# Antibody Fv designs against YukD

The target was YukD, a small protein from Eubacteriales; the sequence used may be a single domain of it.

Target sequence: MHNIMVTIENEQRTIQKDVEMPAHVRLALLRPELLGLMKVNVLNTNAKLYSVRLKRVLNDEETLGQAGIWNGDYLVLIEHG

Starting Fv: VH: QVQLVQSGAEVKKPGASVKVSCKASGYTFSFFDIHWVRQAPGQGLEWMGNILPIAGTTNYAEKFKNRVTMTRDTSISTAYMELSRLRSDDTAVYYCARMTGFSDRAYWGQGTLVTVSS VL: DIVMTQSPLSLPVTPGEPASISCRSSQNLLDSDGNTYLEWYLQKPGQSPQLLIYKASNRASGVPDRFSGSGSGTDFTLKISRVEAEDVGVYYCFQSFEPPFTFGQGTKVEIK

In silico complex, binder last:
Amino acid sequence: MHNIMVTIENEQRTIQKDVEMPAHVRLALLRPELLGLMKVNVLNTNAKLYSVRLKRVLNDEETLGQAGIWNGDYLVLIEHG
Amino acid sequence: QVQLVQSGAEVKKPGASVKVSCKASGYTFSFFDIHWVRQAPGQGLEWMGNILPIAGTTNYAEKFKNRVTMTRDTSISTAYMELSRLRSDDTAVYYCARMTGFSDRAYWGQGTLVTVSS
Amino acid sequence: DIVMTQSPLSLPVTPGEPASISCRSSQNLLDSDGNTYLEWYLQKPGQSPQLLIYKASNRASGVPDRFSGSGSGTDFTLKISRVEAEDVGVYYCFQSFEPPFTFGQGTKVEIK
Repeated sequence: MHNIMVTIENEQRTIQKDVEMPAHVRLALLRPELLGLMKVNVLNTNAKLYSVRLKRVLNDEETLGQAGIWNGDYLVLIEHG
Repeated sequence: QVQLVQSGAEVKKPGASVKVSCKASGYTFSFFDIHWVRQAPGQGLEWMGNILPIAGTTNYAEKFKNRVTMTRDTSISTAYMELSRLRSDDTAVYYCARMTGFSDRAYWGQGTLVTVSS
Repeated sequence: DIVMTQSPLSLPVTPGEPASISCRSSQNLLDSDGNTYLEWYLQKPGQSPQLLIYKASNRASGVPDRFSGSGSGTDFTLKISRVEAEDVGVYYCFQSFEPPFTFGQGTKVEIK
């Protein structure tokens, strides 16, 4: 399983990044790097990723591959748990 | 842009160890495997192993798995390859590379010559 | 381990003429995602290797269209439609399908 490319936005749509990342690694492990990229405190455990296409919040225990996230998907970083 | 810069040439005696560094810049280091590939003089490319920096997980070629250790320090975007119990036939140029079968780009370090001689 | 076998190992060429290099894998490189994880690299004299082809048939960024990759399953070909002097070097196929990853032996292309 290889990397996938997604777009990540914050809720305010002031930061938008195209991010290539491993699809087979749990989101919990990716979290500190993703929060850093989005200029959010890396210790913020309330921050979650929301999939626009799947219309759901992603669990930290799953991988992007397990969640069914595709190349080109949009994810929104929600800072208020 | 994306750049991989390796540590300088080394001269070692048989039985010693060598640790080559590979400093990455221009991309999110922790998200991409770093591969180590060597090339003995006049010979072909030989894949040694890789590491995924975010997880620290490694794969080693069987030939090297008892003598190689690949590590990284994500705080300085640097990967390391350590080869122990060196023999004269370990004399080679050692490359680090960001290689993906999915991407239209690959990036290679400049190579590090390791010479093992008595 | 997946064994990658190239032929020929030495390929003298005349500039302006076509060249073809074969690579065979000991097992199928087609993944469940529909991609074939076969790459071609060129190492020019004195340089680090550079990517030419990925996923069997896609040209890497900046690679001239005289280079093409083809094949599927276990049998792959790199073609150079009109060889130029700057194309000399050693060509390697590489499988990125499953660890441990492996190179072919290399094909040395040189002007005769």

The site spanned the target's N-terminus, neighbouring strands and loops, and a helical stretch from Leu29 to Leu37. Binder residues carry a VH or VL label, numbered sequentially along each chain; unlabelled residues belong to the target. All structures and outcomes here were computed, and none was measured.

## 1. VH Phe31 to Glu, VH Ala55 to Asn

VH Phe31 in CDR-H1 lay against Val19, Met21, Pro22, Leu30, Glu33 and Leu34, with its backbone hydrogen-bonded to Asn3. VH Ala55 in CDR-H2 grazed Leu29. Computed binding fell sharply from the starting design, and no reliable pose emerged. A carboxylate probably suited this largely hydrophobic patch poorly, especially beside Glu33.

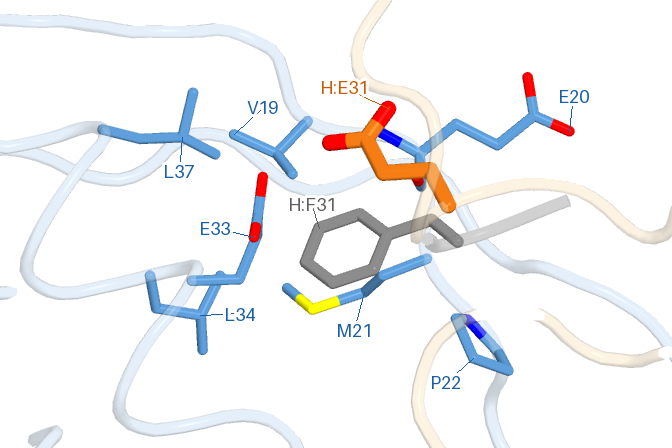
VH Phe31 to Glu, overlaid on the earlier pose near Met21, Glu33 and Leu34, with the old side chain gray, the new one orange and target residues blue. Throughout, dashed lines are the polar contacts of just the one model drawn; the text goes by what most predictions agree on, which may be fewer bonds.

## 2. VH Phe31 to Glu, VL Ser96 to Val

The same glutamate was paired with a mutation at VL Ser96, which brushed His2 from CDR-L3. The design was far less likely to bind, by the model, and could not be placed with confidence. The shared loss of the ring was the likelier cause.

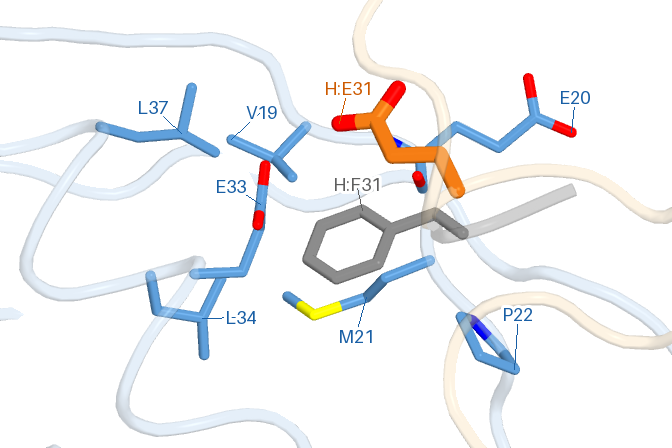
VH Phe31 to Glu, overlaid on the earlier pose near Val19, Pro22 and Glu33.

## 3. VH Met99 to Gln, VH Phe102 to Asn, VL Leu30 to Val

In CDR-H3, VH Phe102 skimmed Asn3 and Asn71. Neither VH Met99 nor VL Leu30 had a stable contact. The modelled interaction got stronger, and this design became the current lead, carrying all three mutations forward.

VH Asn102 hydrogen-bonded to the backbone of Asn3 and, through its own backbone, to Glu20. VH Gln99 lightly touched Met1, His2 and Asn3, while VL Val30 made no lasting contact. A small amide plausibly matched the exposed polar groups better than a ring, though no mutation was tested alone.

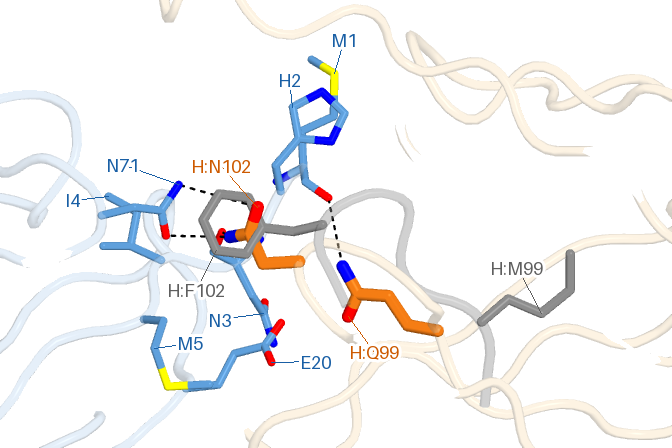
VH Phe102 to Asn and VH Met99 to Gln, superposed near Met1, His2, Asn3 and Glu20.

## 4. VL Tyr37 to Ile, VL Glu98 to Leu

VL Tyr37 in CDR-L1 rested against His2, whereas VL Glu98 had no regular partner on the target. This design was predicted to bind more weakly than the current lead. Neither new residue engaged the target, suggesting that isoleucine lacked the reach of the ring.

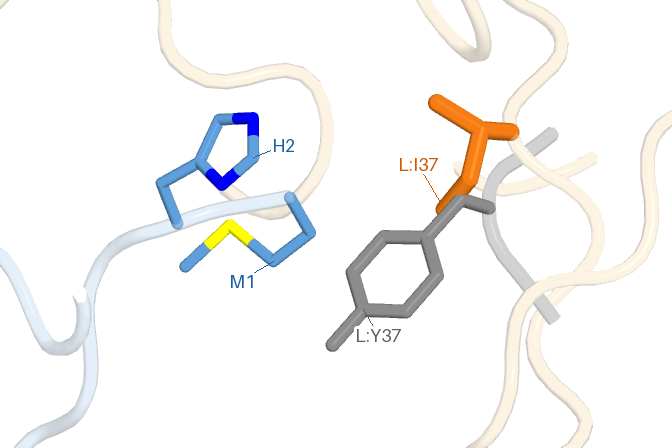
VL Tyr37 to Ile, with Met1 and His2.

## 5. VH Phe31 to Tyr, VH Leu52 to Met

VH Phe31 occupied the hydrophobic patch, and VH Leu52 in CDR-H2 leaned on Pro22 at its edge. The pair was computed to be strongly unfavorable, leaving no dependable pose. The patch may have had no room for a hydroxyl, although the methionine could also have contributed.

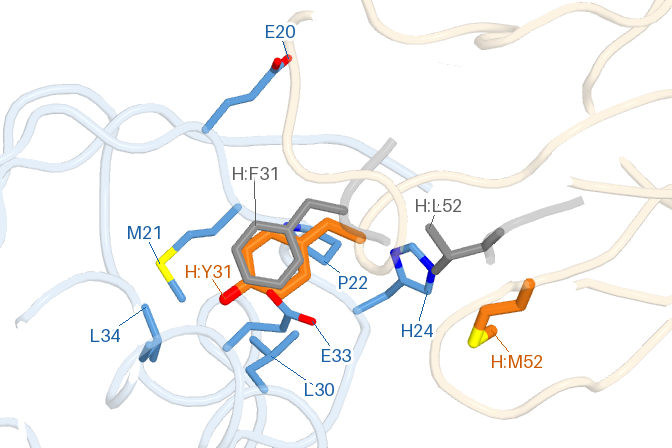
VH Phe31 to Tyr and VH Leu52 to Met, near Pro22, Leu30 and Leu34.

## 6. VH Phe31 to Asn, VL Asp31 to Leu

VH Phe31 covered Met21, Leu30 and their neighbours, while VL Asp31 only just reached His2. Computed binding dropped steeply, and the pose was uncertain. Asparagine is neutral, so charge alone seemed unable to explain the losses at VH position 31; the missing nonpolar surface probably mattered too.

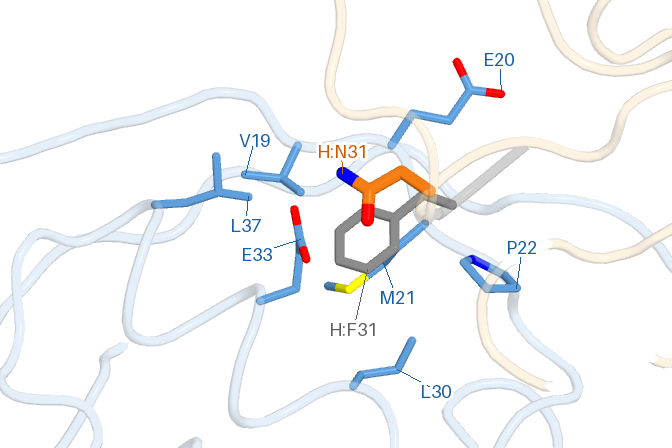
VH Phe31 to Asn, overlaid on the earlier pose near Met21, Pro22 and Leu30.

## 7. VH Asp33 to Gly, VH Asn102 to Lys, VL Ser96 to Gly

VH Asn102 hydrogen-bonded to Asn3 and Glu20, VL Ser96 grazed His2, and VH Asp33 had no persistent contact. The modelled interaction became much weaker.

VH Lys102 kept the backbone bond to Glu20 but lost the bond to Asn3. Neither glycine held a contact, though VH Leu52 now met Met1. The lost hydrogen bond and added loop flexibility may both have cost binding.

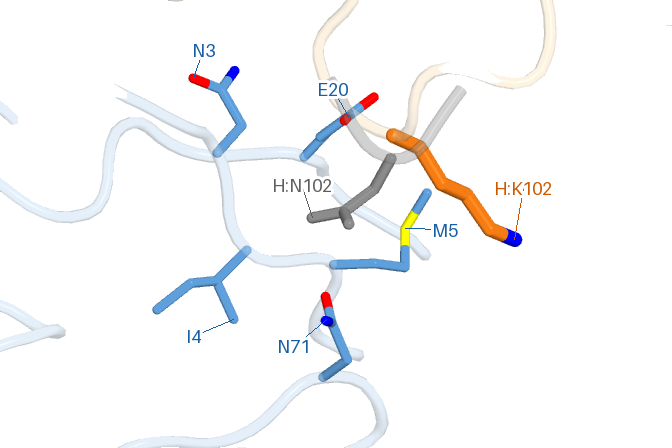
VH Asn102 to Lys, with Asn3, Glu20 and Asn71.

## 8. VH Phe31 to Met, VH Ile54 to Thr

Next to the patch held by VH Phe31, VH Ile54 in CDR-H2 nestled against Val25, Leu29 and Leu30. Much weaker binding was predicted, with no trustworthy pose. Flexible methionine and smaller, more polar threonine probably covered this continuous nonpolar surface less well.

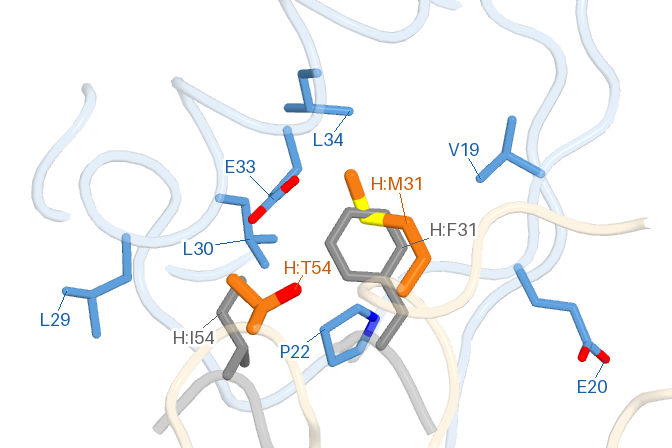
VH Phe31 to Met and VH Ile54 to Thr, near Pro22, Leu29 and Leu30.

## 9. VH Gln99 to Leu, VH Asn102 to Lys, VL Phe97 to Leu

VH Gln99 skirted the N-terminus, VH Asn102 bridged Asn3 and Glu20, and VL Phe97 had no consistent contact. Computed binding went down.

Neither leucine engaged the target, and VH Lys102 merely brushed Asn3, Glu20 and Asn71. In both designs containing it, the lysine formed no salt bridge with Glu20, suggesting that hydrogen-bond geometry mattered more here than opposite charge.

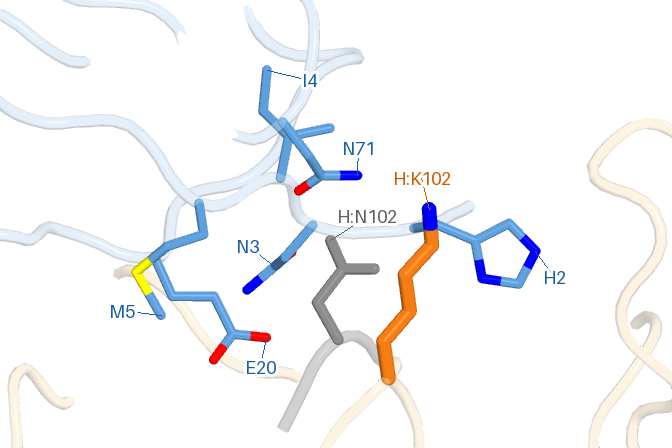
VH Asn102 to Lys, near His2, Asn3 and Glu20.

## 10. VH Phe31 to Glu, VH Ser103 to Asp

VH Phe31 sat on the hydrophobic patch, and VH Ser103 in CDR-H3 lightly touched Glu20. By the model, binding became far less likely, and no convincing pose was found. Beyond removing the ring, the mutations put acids where Glu33 and Glu20 could repel them.

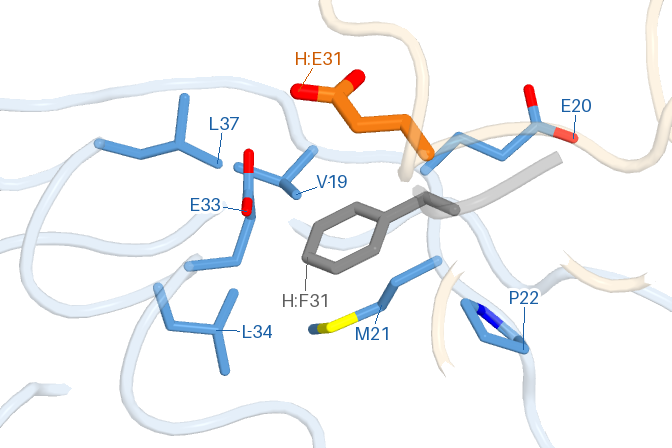
VH Phe31 to Glu, overlaid on the earlier pose near Glu20, Met21 and Glu33.

## 11. VH Gly101 to Leu, VH Ser103 to Ala

These residues flanked VH Asn102, each in slight contact with Glu20. The mutations were computed to be unfavorable. Both contacts disappeared, and VH Leu101 only grazed His2. The loop may have needed glycine's flexibility or serine's polarity to sit beside the glutamate.

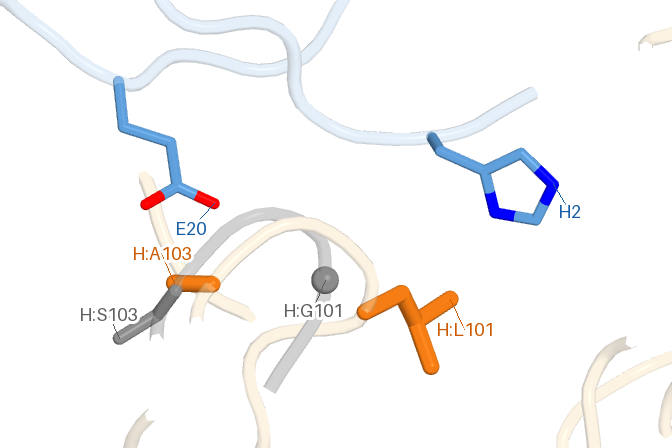
VH Gly101 to Leu and VH Ser103 to Ala, with His2 and Glu20.

## 12. VH Thr28 to Tyr, VH Phe32 to His

In CDR-H1, VH Thr28 lay against Glu33 and VH Phe32 against Glu20. The design was predicted to bind far more weakly.

VH Tyr28 met Leu37 instead of Glu33. VH His32 stayed against Glu20 and added hydrogen bonds to Asn3 and the Glu20 backbone. These contacts did not explain so large a loss, but showed that extra hydrogen bonds need not improve a prediction.

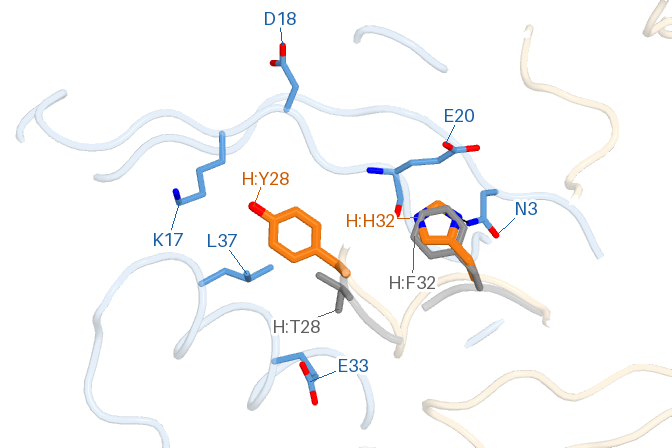
VH Phe32 to His and VH Thr28 to Tyr, near Asn3, Glu20, Glu33 and Leu37.

## 13. VH Ser30 to Ile, VL Phe97 to Ile

VH Ser30, hydrogen-bonded to Glu33 at the start, only brushed it in the current lead. VL Phe97 had no stable contact. The modelled interaction weakened.

VH Ile30 pressed against Glu33, while VL Ile97 did not engage the target. Covering a carboxylate with a nonpolar group may have been costly, or losing the VL ring may have unsettled CDR-L3.

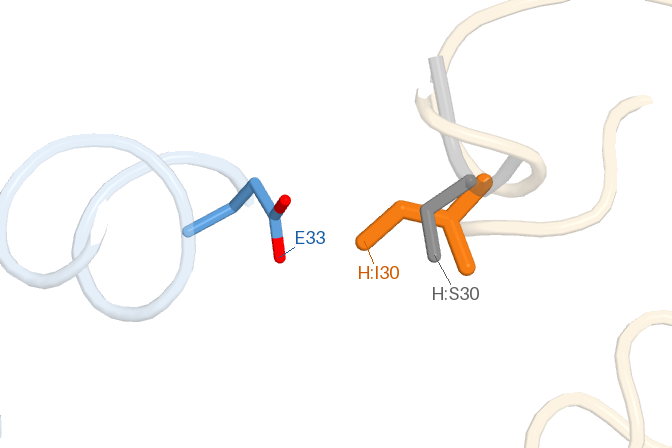
VH Ser30 to Ile, with Glu33.

## 14. VH Phe31 to Leu, VH Phe32 to Tyr

These adjacent rings contacted the hydrophobic patch and Glu20, respectively. Computed binding fell a long way, and the Fv had no well-defined pose. Leucine kept the hydrophobicity, so the flat shape of VH Phe31 probably mattered as well, though the tyrosine's effect could not be separated.

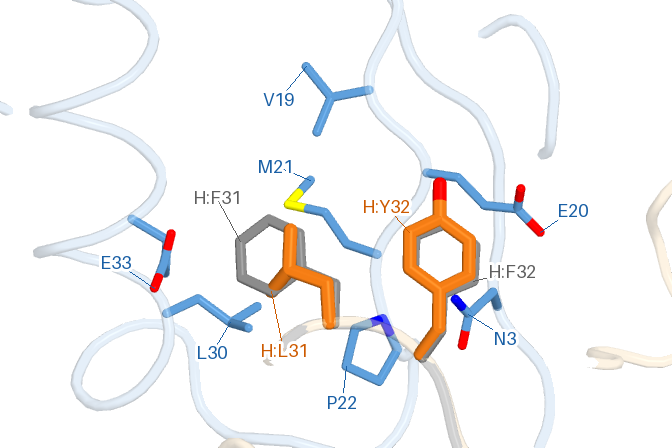
VH Phe31 to Leu and VH Phe32 to Tyr, near Glu20, Met21 and Leu30.

## 15. VH Asp104 to Lys, VL Thr36 to Ser

Neither VH Asp104 in CDR-H3 nor VL Thr36 in CDR-L1 was in regular contact with the target. The design was predicted to bind more tightly and became the current lead, keeping both mutations.

The new residues made no lasting contacts either, so the gain had no direct explanation. The charge reversal may have eased longer-range repulsion from Glu20 or adjusted the loop.

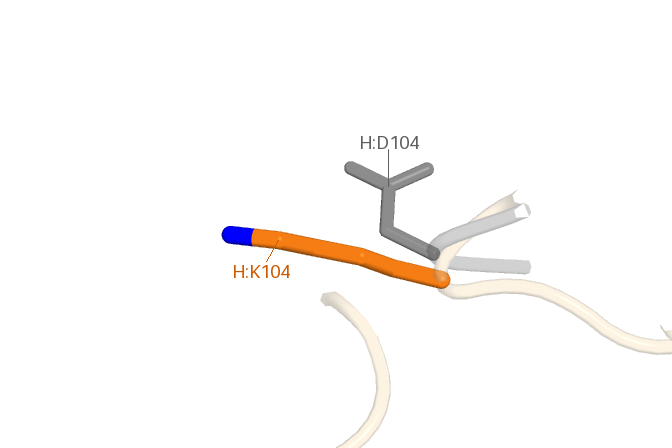
VH Asp104 to Lys, with no target residue close enough to be drawn.

## The best design and what the target favors

Design 15 was the best overall, combining VH Gln99, Asn102 and Lys104 with VL Val30 and Ser36. It was far more likely to bind than the starting design, by the model, although its predicted interface was only moderately confident.

Final Fv: VH: QVQLVQSGAEVKKPGASVKVSCKASGYTFSFFDIHWVRQAPGQGLEWMGNILPIAGTTNYAEKFKNRVTMTRDTSISTAYMELSRLRSDDTAVYYCARQTGNSKRAYWGQGTLVTVSS VL: DIVMTQSPLSLPVTPGEPASISCRSSQNLVDSDGNSYLEWYLQKPGQSPQLLIYKASNRASGVPDRFSGSGSGTDFTLKISRVEAEDVGVYYCFQSFEPPFTFGQGTKVEIK

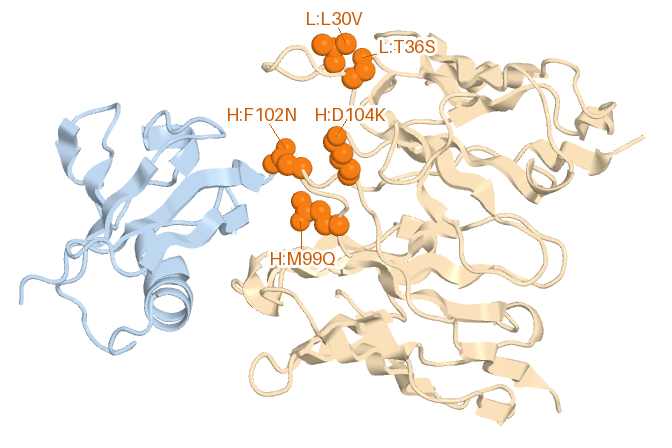
The final complex, with the target pale blue, the binder pale orange and side chains that differ from the start as orange spheres.

The predictions favored phenylalanine at VH position 31, on the patch around Met21, Pro22, Leu30 and Leu34. Every replacement, always made alongside another mutation, came with a large computed loss. Nonpolar VH Leu52 and Ile54 extended that cover over Pro22, Val25 and Leu29.

Around this core, they favored small polar VH Thr28 and Ser30 beside Glu33, VH Phe32 against Glu20, and a short amide at VH position 102 to hydrogen-bond with Asn3 and Glu20. The light chain contributed less, with VL Pro99 against Met1 in the final model and VL Tyr37 against His2 earlier.

The predictions argued against replacing VH Phe31, adding acids near Glu20 or Glu33, putting lysine at VH position 102, or making its small neighbours more hydrophobic.